# Stepwise editing of a minibinder against a DUF3363 protein

Target, a DUF3363 domain-containing protein from Alphaproteobacteria: MLKKLERQEVSKVADKLSEKLGKQYIPTATGDSINGTYTKPIELASGRYAIIEQSKEFNLVPWRSVLERSRNQLVTGKVGGSGISWQIGKRRGIGR

Starting minibinder, 71 residues: SEEEAERLKKKFSSLSTEDQKEVIKSLMRKNPEDFIGLTEEDVDNMSRSKLDNRIKEMIADFPLEIEELLQ

This is the structural model for those sequences.
Amino acid sequence: MLKKLERQEVSKVADKLSEKLGKQYIPTATGDSINGTYTKPIELASGRYAIIEQSKEFNLVPWRSVLERSRNQLVTGKVGGSGISWQIGKRRGIGR
Amino acid sequence: SEEEAERLKKKFSSLSTEDQKEVIKSLMRKNPEDFIGLTEEDVDNMSRSKLDNRIKEMIADFPLEIEELLQ
């Protein structure tokens, strides 16, 4: 669960990142689905975050190790109360 | 490699807290775009435990640069 100060930090960094990417920051809330490309991690004072980009927008969400092998790949996540449930491995085509 | 990453983590953990902070700050100066959300003041305020946890992920992204900084 993100604390108030952590959300303020994320919002400030997201503003800078929005300018660099030319994309709009979309904050996430419990119940949201995240669909996009995990392009890179970024270090914040509160911890490591993942940048998830769409064509005109991006999310900035807490990083988890399950993302380690999915850089520059499409990822799907569901925001829950204790974090994001990532669905990794959808891109395995042989046999599935 | 995982074996090399483990060695780097161990060497980092053996440094004084001040040296740990300087390693991370040096990495930040060489890679400013990867650290736009982190300031050197933030690093100065980190506990030793936090420094040790943060370096593990940075080694995955910057293994050669961190190896150089730990020499």

The site centred on target residues K40 to R48, a stretch of strand and loop that mixes charged side chains (K40, E43, R48) with nonpolar ones (I42, L44, A45). It also took in a helical surface bearing V13, K16, L17 and K20, and a patch formed by W63, E68, R69 and R71.

All structures and outcomes described here were computed, and none was measured in an assay. Each step edited the running best and was compared with it.

## Step 1: R54N

R54N, in binder helix 4, was predicted to impair binding. A long, positive side chain became a short, neutral amide, but neither design could be placed reliably on the target, so no contact explained the result. The starting design remained the running best.

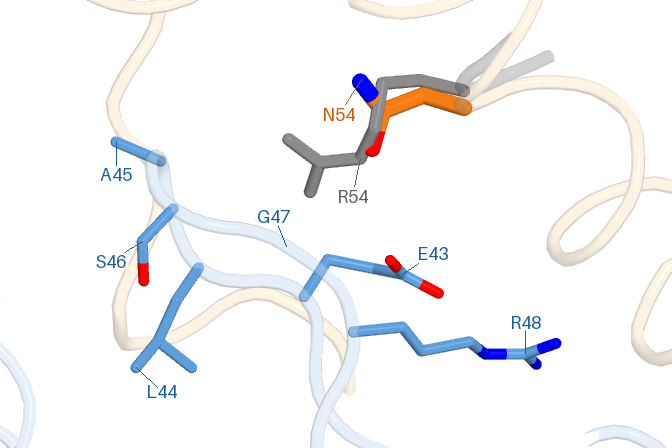
R54N near target E43 to R48, with the old side chain in gray, the new one in orange and target residues in blue. In every panel, a dashed line is a polar contact in that particular model; the discussion ignores those that don't recur across predictions.

## Step 2: D34L, D42F, M58L

With D34L in a binder loop, D42F in helix 3 and M58L in helix 4, predicted binding was weaker. Two carboxylates gave way to hydrophobic groups, and a flexible methionine to a branched leucine. The binding mode stayed uncertain, and the edits were dropped.

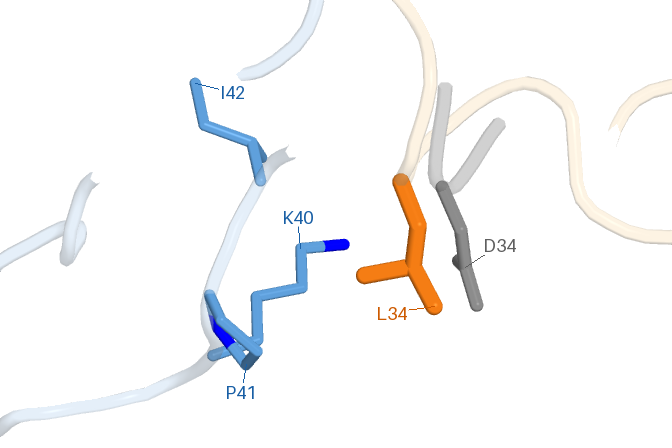
D34L near target K40, P41 and I42.

## Step 3: K50F, E57W, D61Q

K50F, E57W and D61Q came out behind in the prediction and were discarded. Exchanging three charges on helix 4 for two aromatic rings and an amide produced no well-defined interface to interpret.

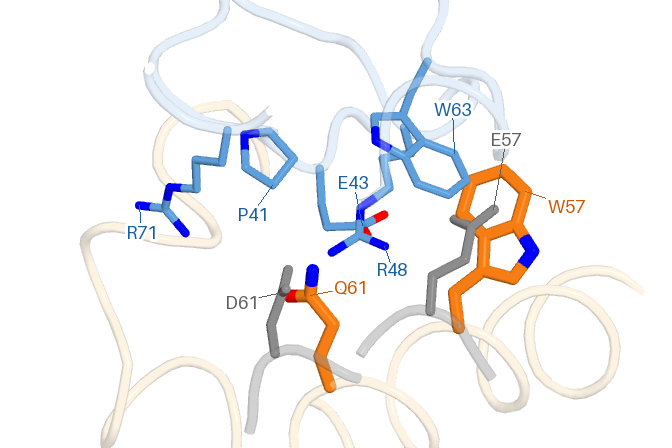
E57W and D61Q with target E43, R48, W63 and R71.

## Step 4: E33D

The loop edit E33D left predicted binding about the same. The glutamate had no dependable placement, whereas the shorter aspartate just grazed target K20. Their opposite charges brought no evident gain, and the starting design was retained.

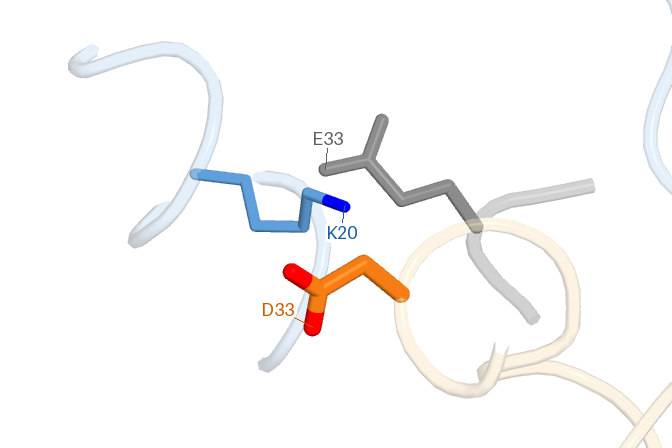
E33D beside target K20.

## Step 5: G37F, D42F, E57Q

The predicted effect of G37F, D42F and E57Q was negative. These edits added rings to the loop and helix 3 and removed a charge from helix 4. Without a trustworthy model of either complex, the cause was unclear. None was kept.

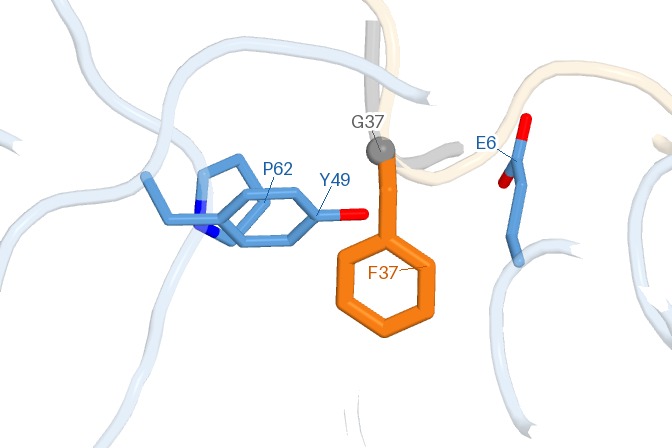
G37F with target E6, Y49 and P62, the old binder overlaid on the new pose.

## Step 6: E33F

E33F made predicted binding far stronger and became the running best. The previously unsettled binder now rested F33 against target L17, K20, K40 and I51. The ring probably suited this surface because the lysines' hydrocarbon stems extend the nonpolar patch formed by leucine and isoleucine.

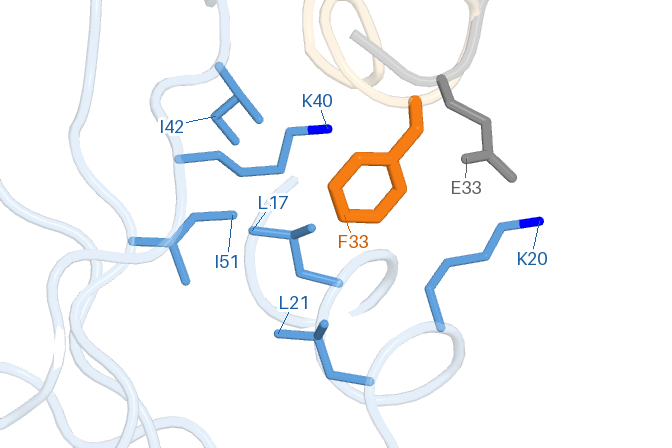
E33F among target L17, K20, K40 and I51.

## Step 7: F33Y, R54W, M58H

Predicted affinity was far lower with F33Y, R54W and M58H, which were rejected. Beyond the F33 patch, binder R54 had formed a salt bridge with target E43, hydrogen-bonded to the target backbone at L44 and A45, and lain against G47. Binder M58 had also touched E43. The variant had no reliable placement, and no single edit could be blamed.

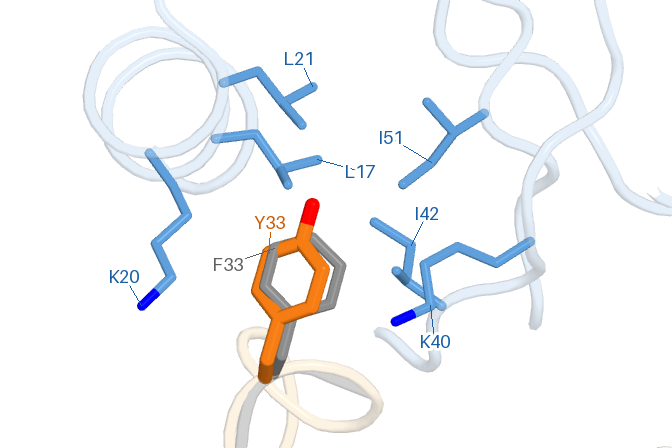
F33Y among target L17, K20, K40 and I51.

## Step 8: L64E

L64E was essentially neutral in the prediction and was not adopted. Neither leucine nor glutamate at this helix 4 position made lasting contact with the target, which may explain why the new charge was tolerated.

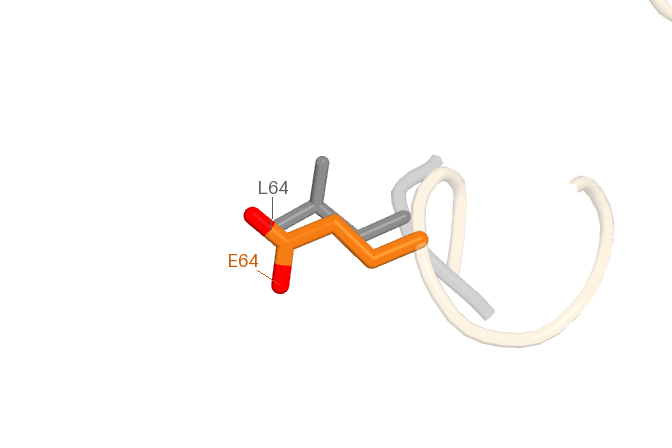
L64E, with no target residue near enough to draw.

## Step 9: A5E, F33D, P63A

Together, A5E, F33D and P63A were predicted to improve binding, and all were carried forward. Binder D33 traded the ring's packing for a salt bridge with target K20. Position 5 in helix 1, previously out of contact, now placed an acid near the like-charged target E68, while position 63 stayed clear. Elsewhere, binder L38 gained packing against target L44, and binder A60 against target E68.

Aspartate alone had made little difference in step 4, so A5E, P63A or both probably contributed, perhaps by altering how the binder sat.

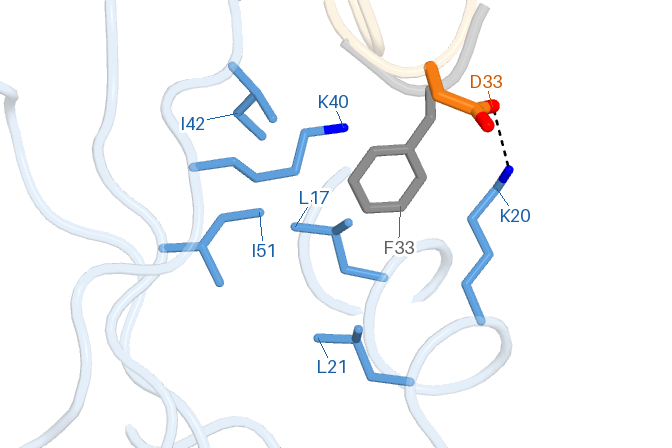
F33D with target L17, K20, K40 and I51.

## Step 10: E5N, F35H, G37Q

E5N, F35H and G37Q had a large negative predicted effect and were set aside. Binder N5 no longer approached target E68. In the loop, H35 replaced packing against target E43 with hydrogen bonds to the P41 and E43 backbone. Where G37 had only brushed the target, Q37 lay against V13 and I42 and hydrogen-bonded to K16 and the E43 backbone.

However, binder D33 lost its salt bridge, and D34 left target K40 and E43 for K20. The loop had apparently slipped out of register, at a cost the new bonds did not repay.

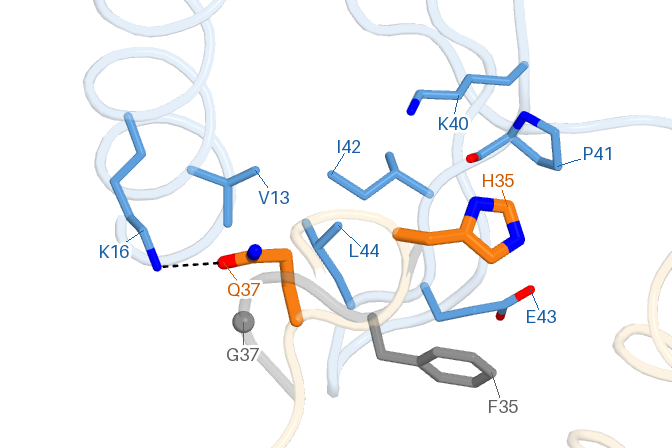
G37Q and F35H with target V13, K16 and K40 to L44.

## Step 11: K50E, I59V

The helix 4 pair K50E and I59V came out ahead in the prediction, giving a new running best. Binder K50 had hydrogen-bonded to the backbone of target A45, which E50 scarcely reached, and position 59 made no persistent contact in either form. These contacts did not account for the gain.

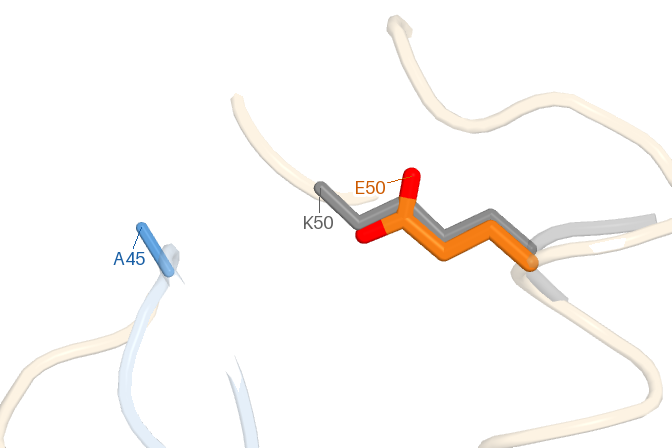
K50E beside target A45.

## Step 12: E2R, R29K, R54N

With E2R, R29K and R54N, predicted binding was far weaker, and the running best stood. The variant lacked a defined binding mode. Positions 2 and 29, in helices 1 and 2, had not engaged the target, so R54N was the likeliest cause: asparagine has neither arginine's reach nor the charge to pair with target E43.

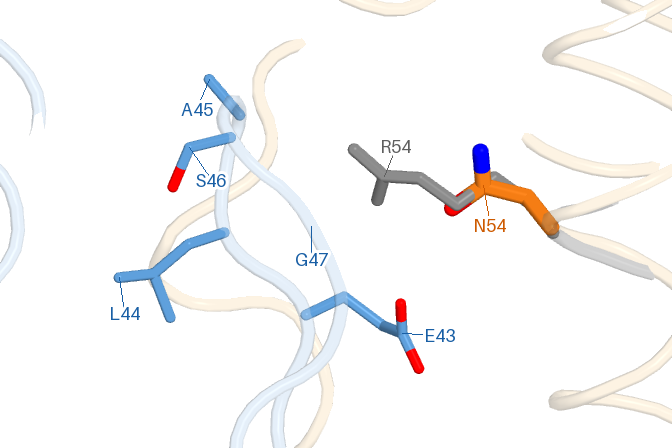
R54N overlaid on the earlier pose, with target E43 to G47.

## Step 13: G37Y, E57D

G37Y and E57D were predicted to impair binding severely and were not kept. By now binder G37 formed backbone hydrogen bonds with target E43 and A45, whereas Y37 instead pressed against V13, K16, I42 and L44. Binder D33 and D34 also lost their salt bridges, suggesting that a bulky side chain displaced the loop. Binder D57 still lay against target R48 and W63 and avoided the like charge of E43, but lost the hydrogen bond to R48.

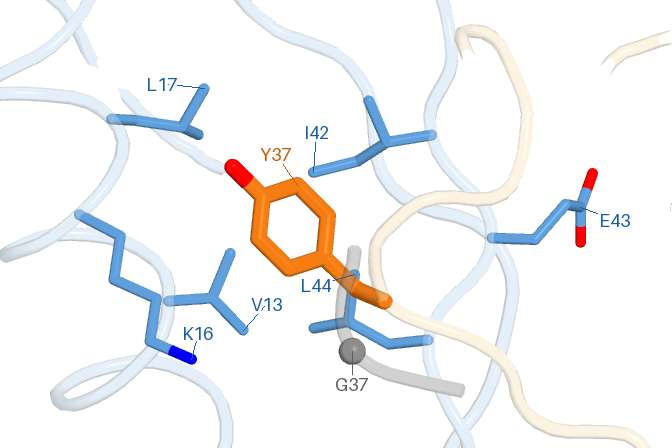
G37Y with target V13, K16, I42 and L44.

## Step 14: D34L, E50M, A60E

D34L, E50M and A60E came out far behind in the prediction and were dropped. The complex was no longer well defined. Leucine could not reproduce the salt bridge from binder D34 to target K40, and E60 put an acid where alanine had touched target E68. Either seemed costlier than disturbing the marginal contact between binder E50 and target A45.

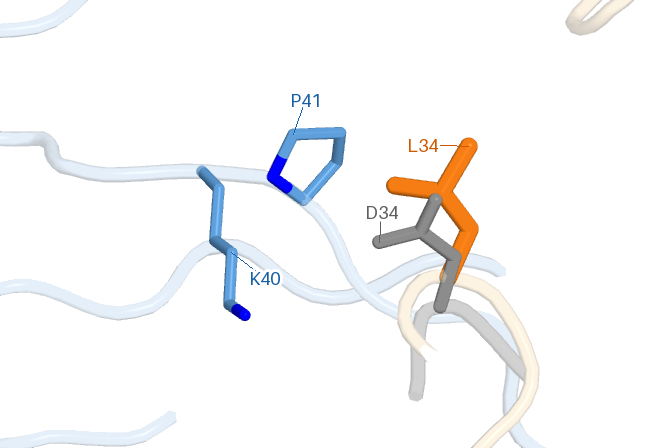
D34L beside target K40 and P41.

## Step 15: L38F, R54H

Predicted affinity was much lower after L38F and R54H, so neither was retained. Binder L38 had fitted against target E43, L44 and A45, but the variant's placement was uncertain. Phenylalanine may have crowded that segment, and the short, mostly neutral histidine probably could not replace arginine's bonds to it.

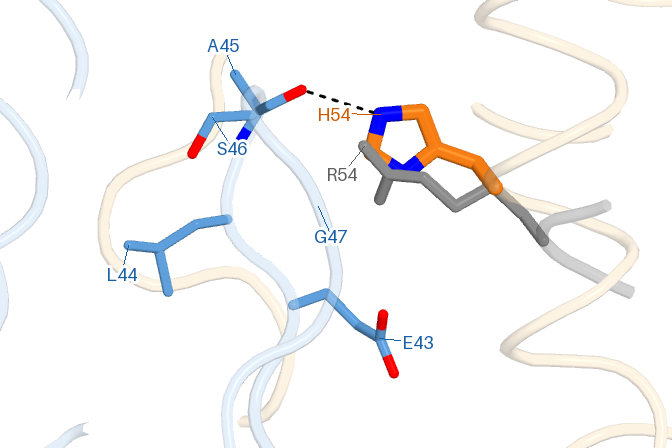
R54H near target E43 to G47.

## Step 16: F35S, I36T

The loop edits F35S and I36T made predicted binding far weaker and were rejected. Binder F35 had rested on target E43, and binder I36 on target V13 and L17. Smaller, polar side chains plausibly sacrificed this packing, and no dependable complex was obtained.

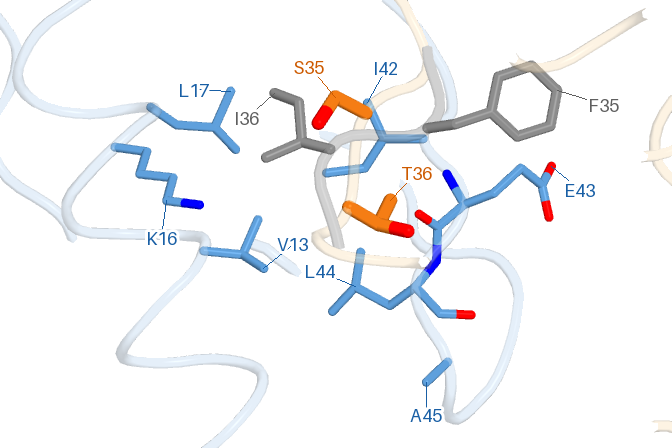
I36T and F35S overlaid on the earlier pose, with target V13, L17 and E43.

## Step 17: E41K, R48K, F62L

The predicted effect of the binder edits E41K, R48K and F62L was positive, and they joined the running best. None of these positions in helices 3 and 4 held a target contact before or after. Elsewhere, binder E5 gained a salt bridge with target R69, while binder I36 lost its packing against target V13. The benefit was presumably indirect.

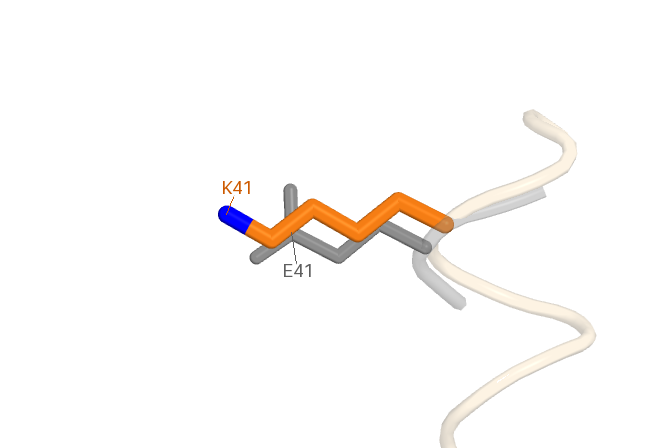
E41K, with no target residue near enough to draw.

## Step 18: E5D, R54L, M58L

E5D, R54L and M58L were predicted to impair binding greatly and were discarded. The variant had no settled position on the target. Leucine at 54 could supply no salt bridge or side-chain hydrogen bond, though shortening the acid paired with target R69 or altering the packing against target E43 may also have mattered.

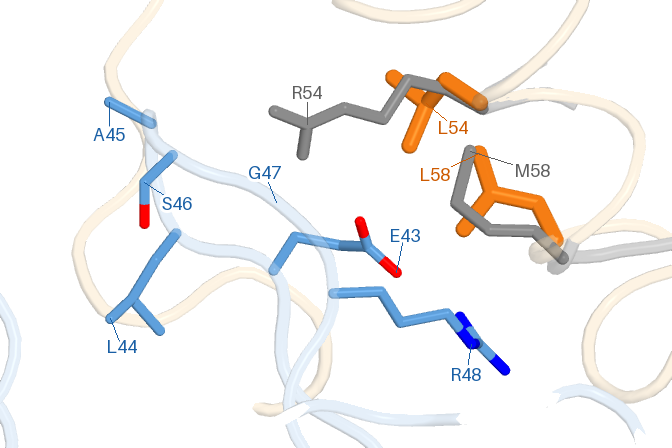
R54L and M58L overlaid on the earlier pose, with target E43 to R48.

## Step 19: E2F, F35L, R54W

E2F, F35L and R54W came out far behind in the prediction, leaving the running best unchanged. The binding mode again became uncertain. Binder E2 had only skimmed target R69, whereas F35 and R54 both engaged target E43, so their replacement was the more probable cause.

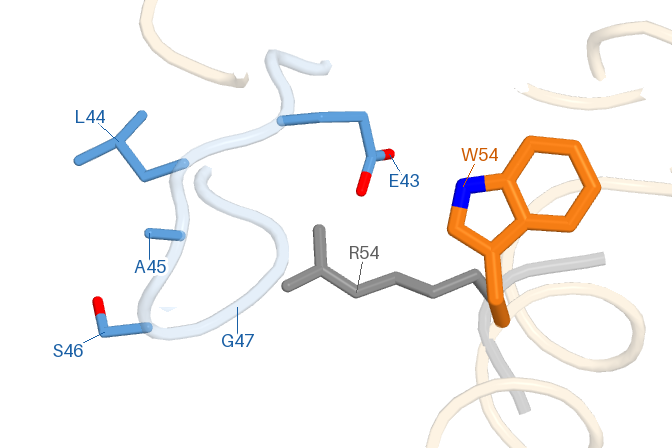
R54W overlaid on the earlier pose, with target E43 to G47.

## The final design

The overall best came from step 17 and carried A5E, E33D, E41K, R48K, K50E, I59V, F62L and P63A. Its interface was modelled with confidence, and its predicted binding was far stronger than the starting design's.

Final sequence: SEEEEERLKKKFSSLSTEDQKEVIKSLMRKNPDDFIGLTEKDVDNMSKSELDNRIKEMVADLALEIEELLQ

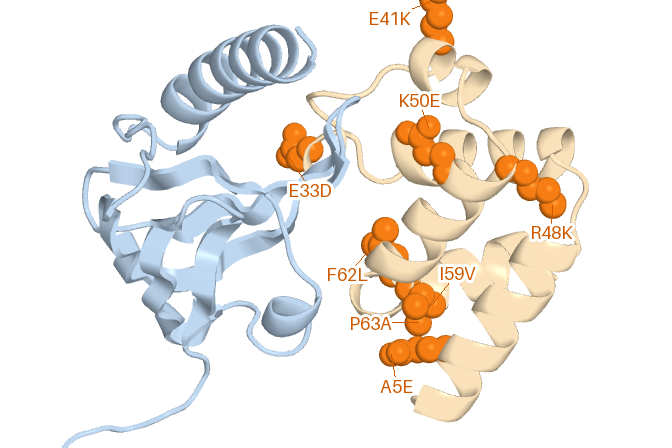
The final complex, with the target in pale blue, the binder in pale orange and side chains that differ from the start as orange spheres.

## What the predictions favored

The predictions favored a binder loop, residues 33 to 38, bonded backbone to backbone with target E43 and A45. Binder D33 and D34 paired with target K20 and K40, although phenylalanine also served at 33 and gave the only gain traced to a single edit. Hydrophobic F35, I36 and L38 supplied packing, and glycine at 37 appeared to let the loop lie close.

On binder helix 4, arginine was favored at 54, where it engaged both target E43 and the adjoining backbone. Every variant lacking it fell behind, though most carried other edits too. In the final model, binder E57 lay against target R48 and W63, M58 against target E43, and the small A60 against target E68. Acidic D61 paired with target R48 and R71, and E5 on helix 1 with target R69.

Largely on the evidence of combined edits, the predictions disfavored replacing binder R54, removing the acid at 34, adding bulk at 37, or making 35 and 36 small and polar. Extra local contacts did not help when they came at the expense of the loop's existing salt bridges and backbone pairing.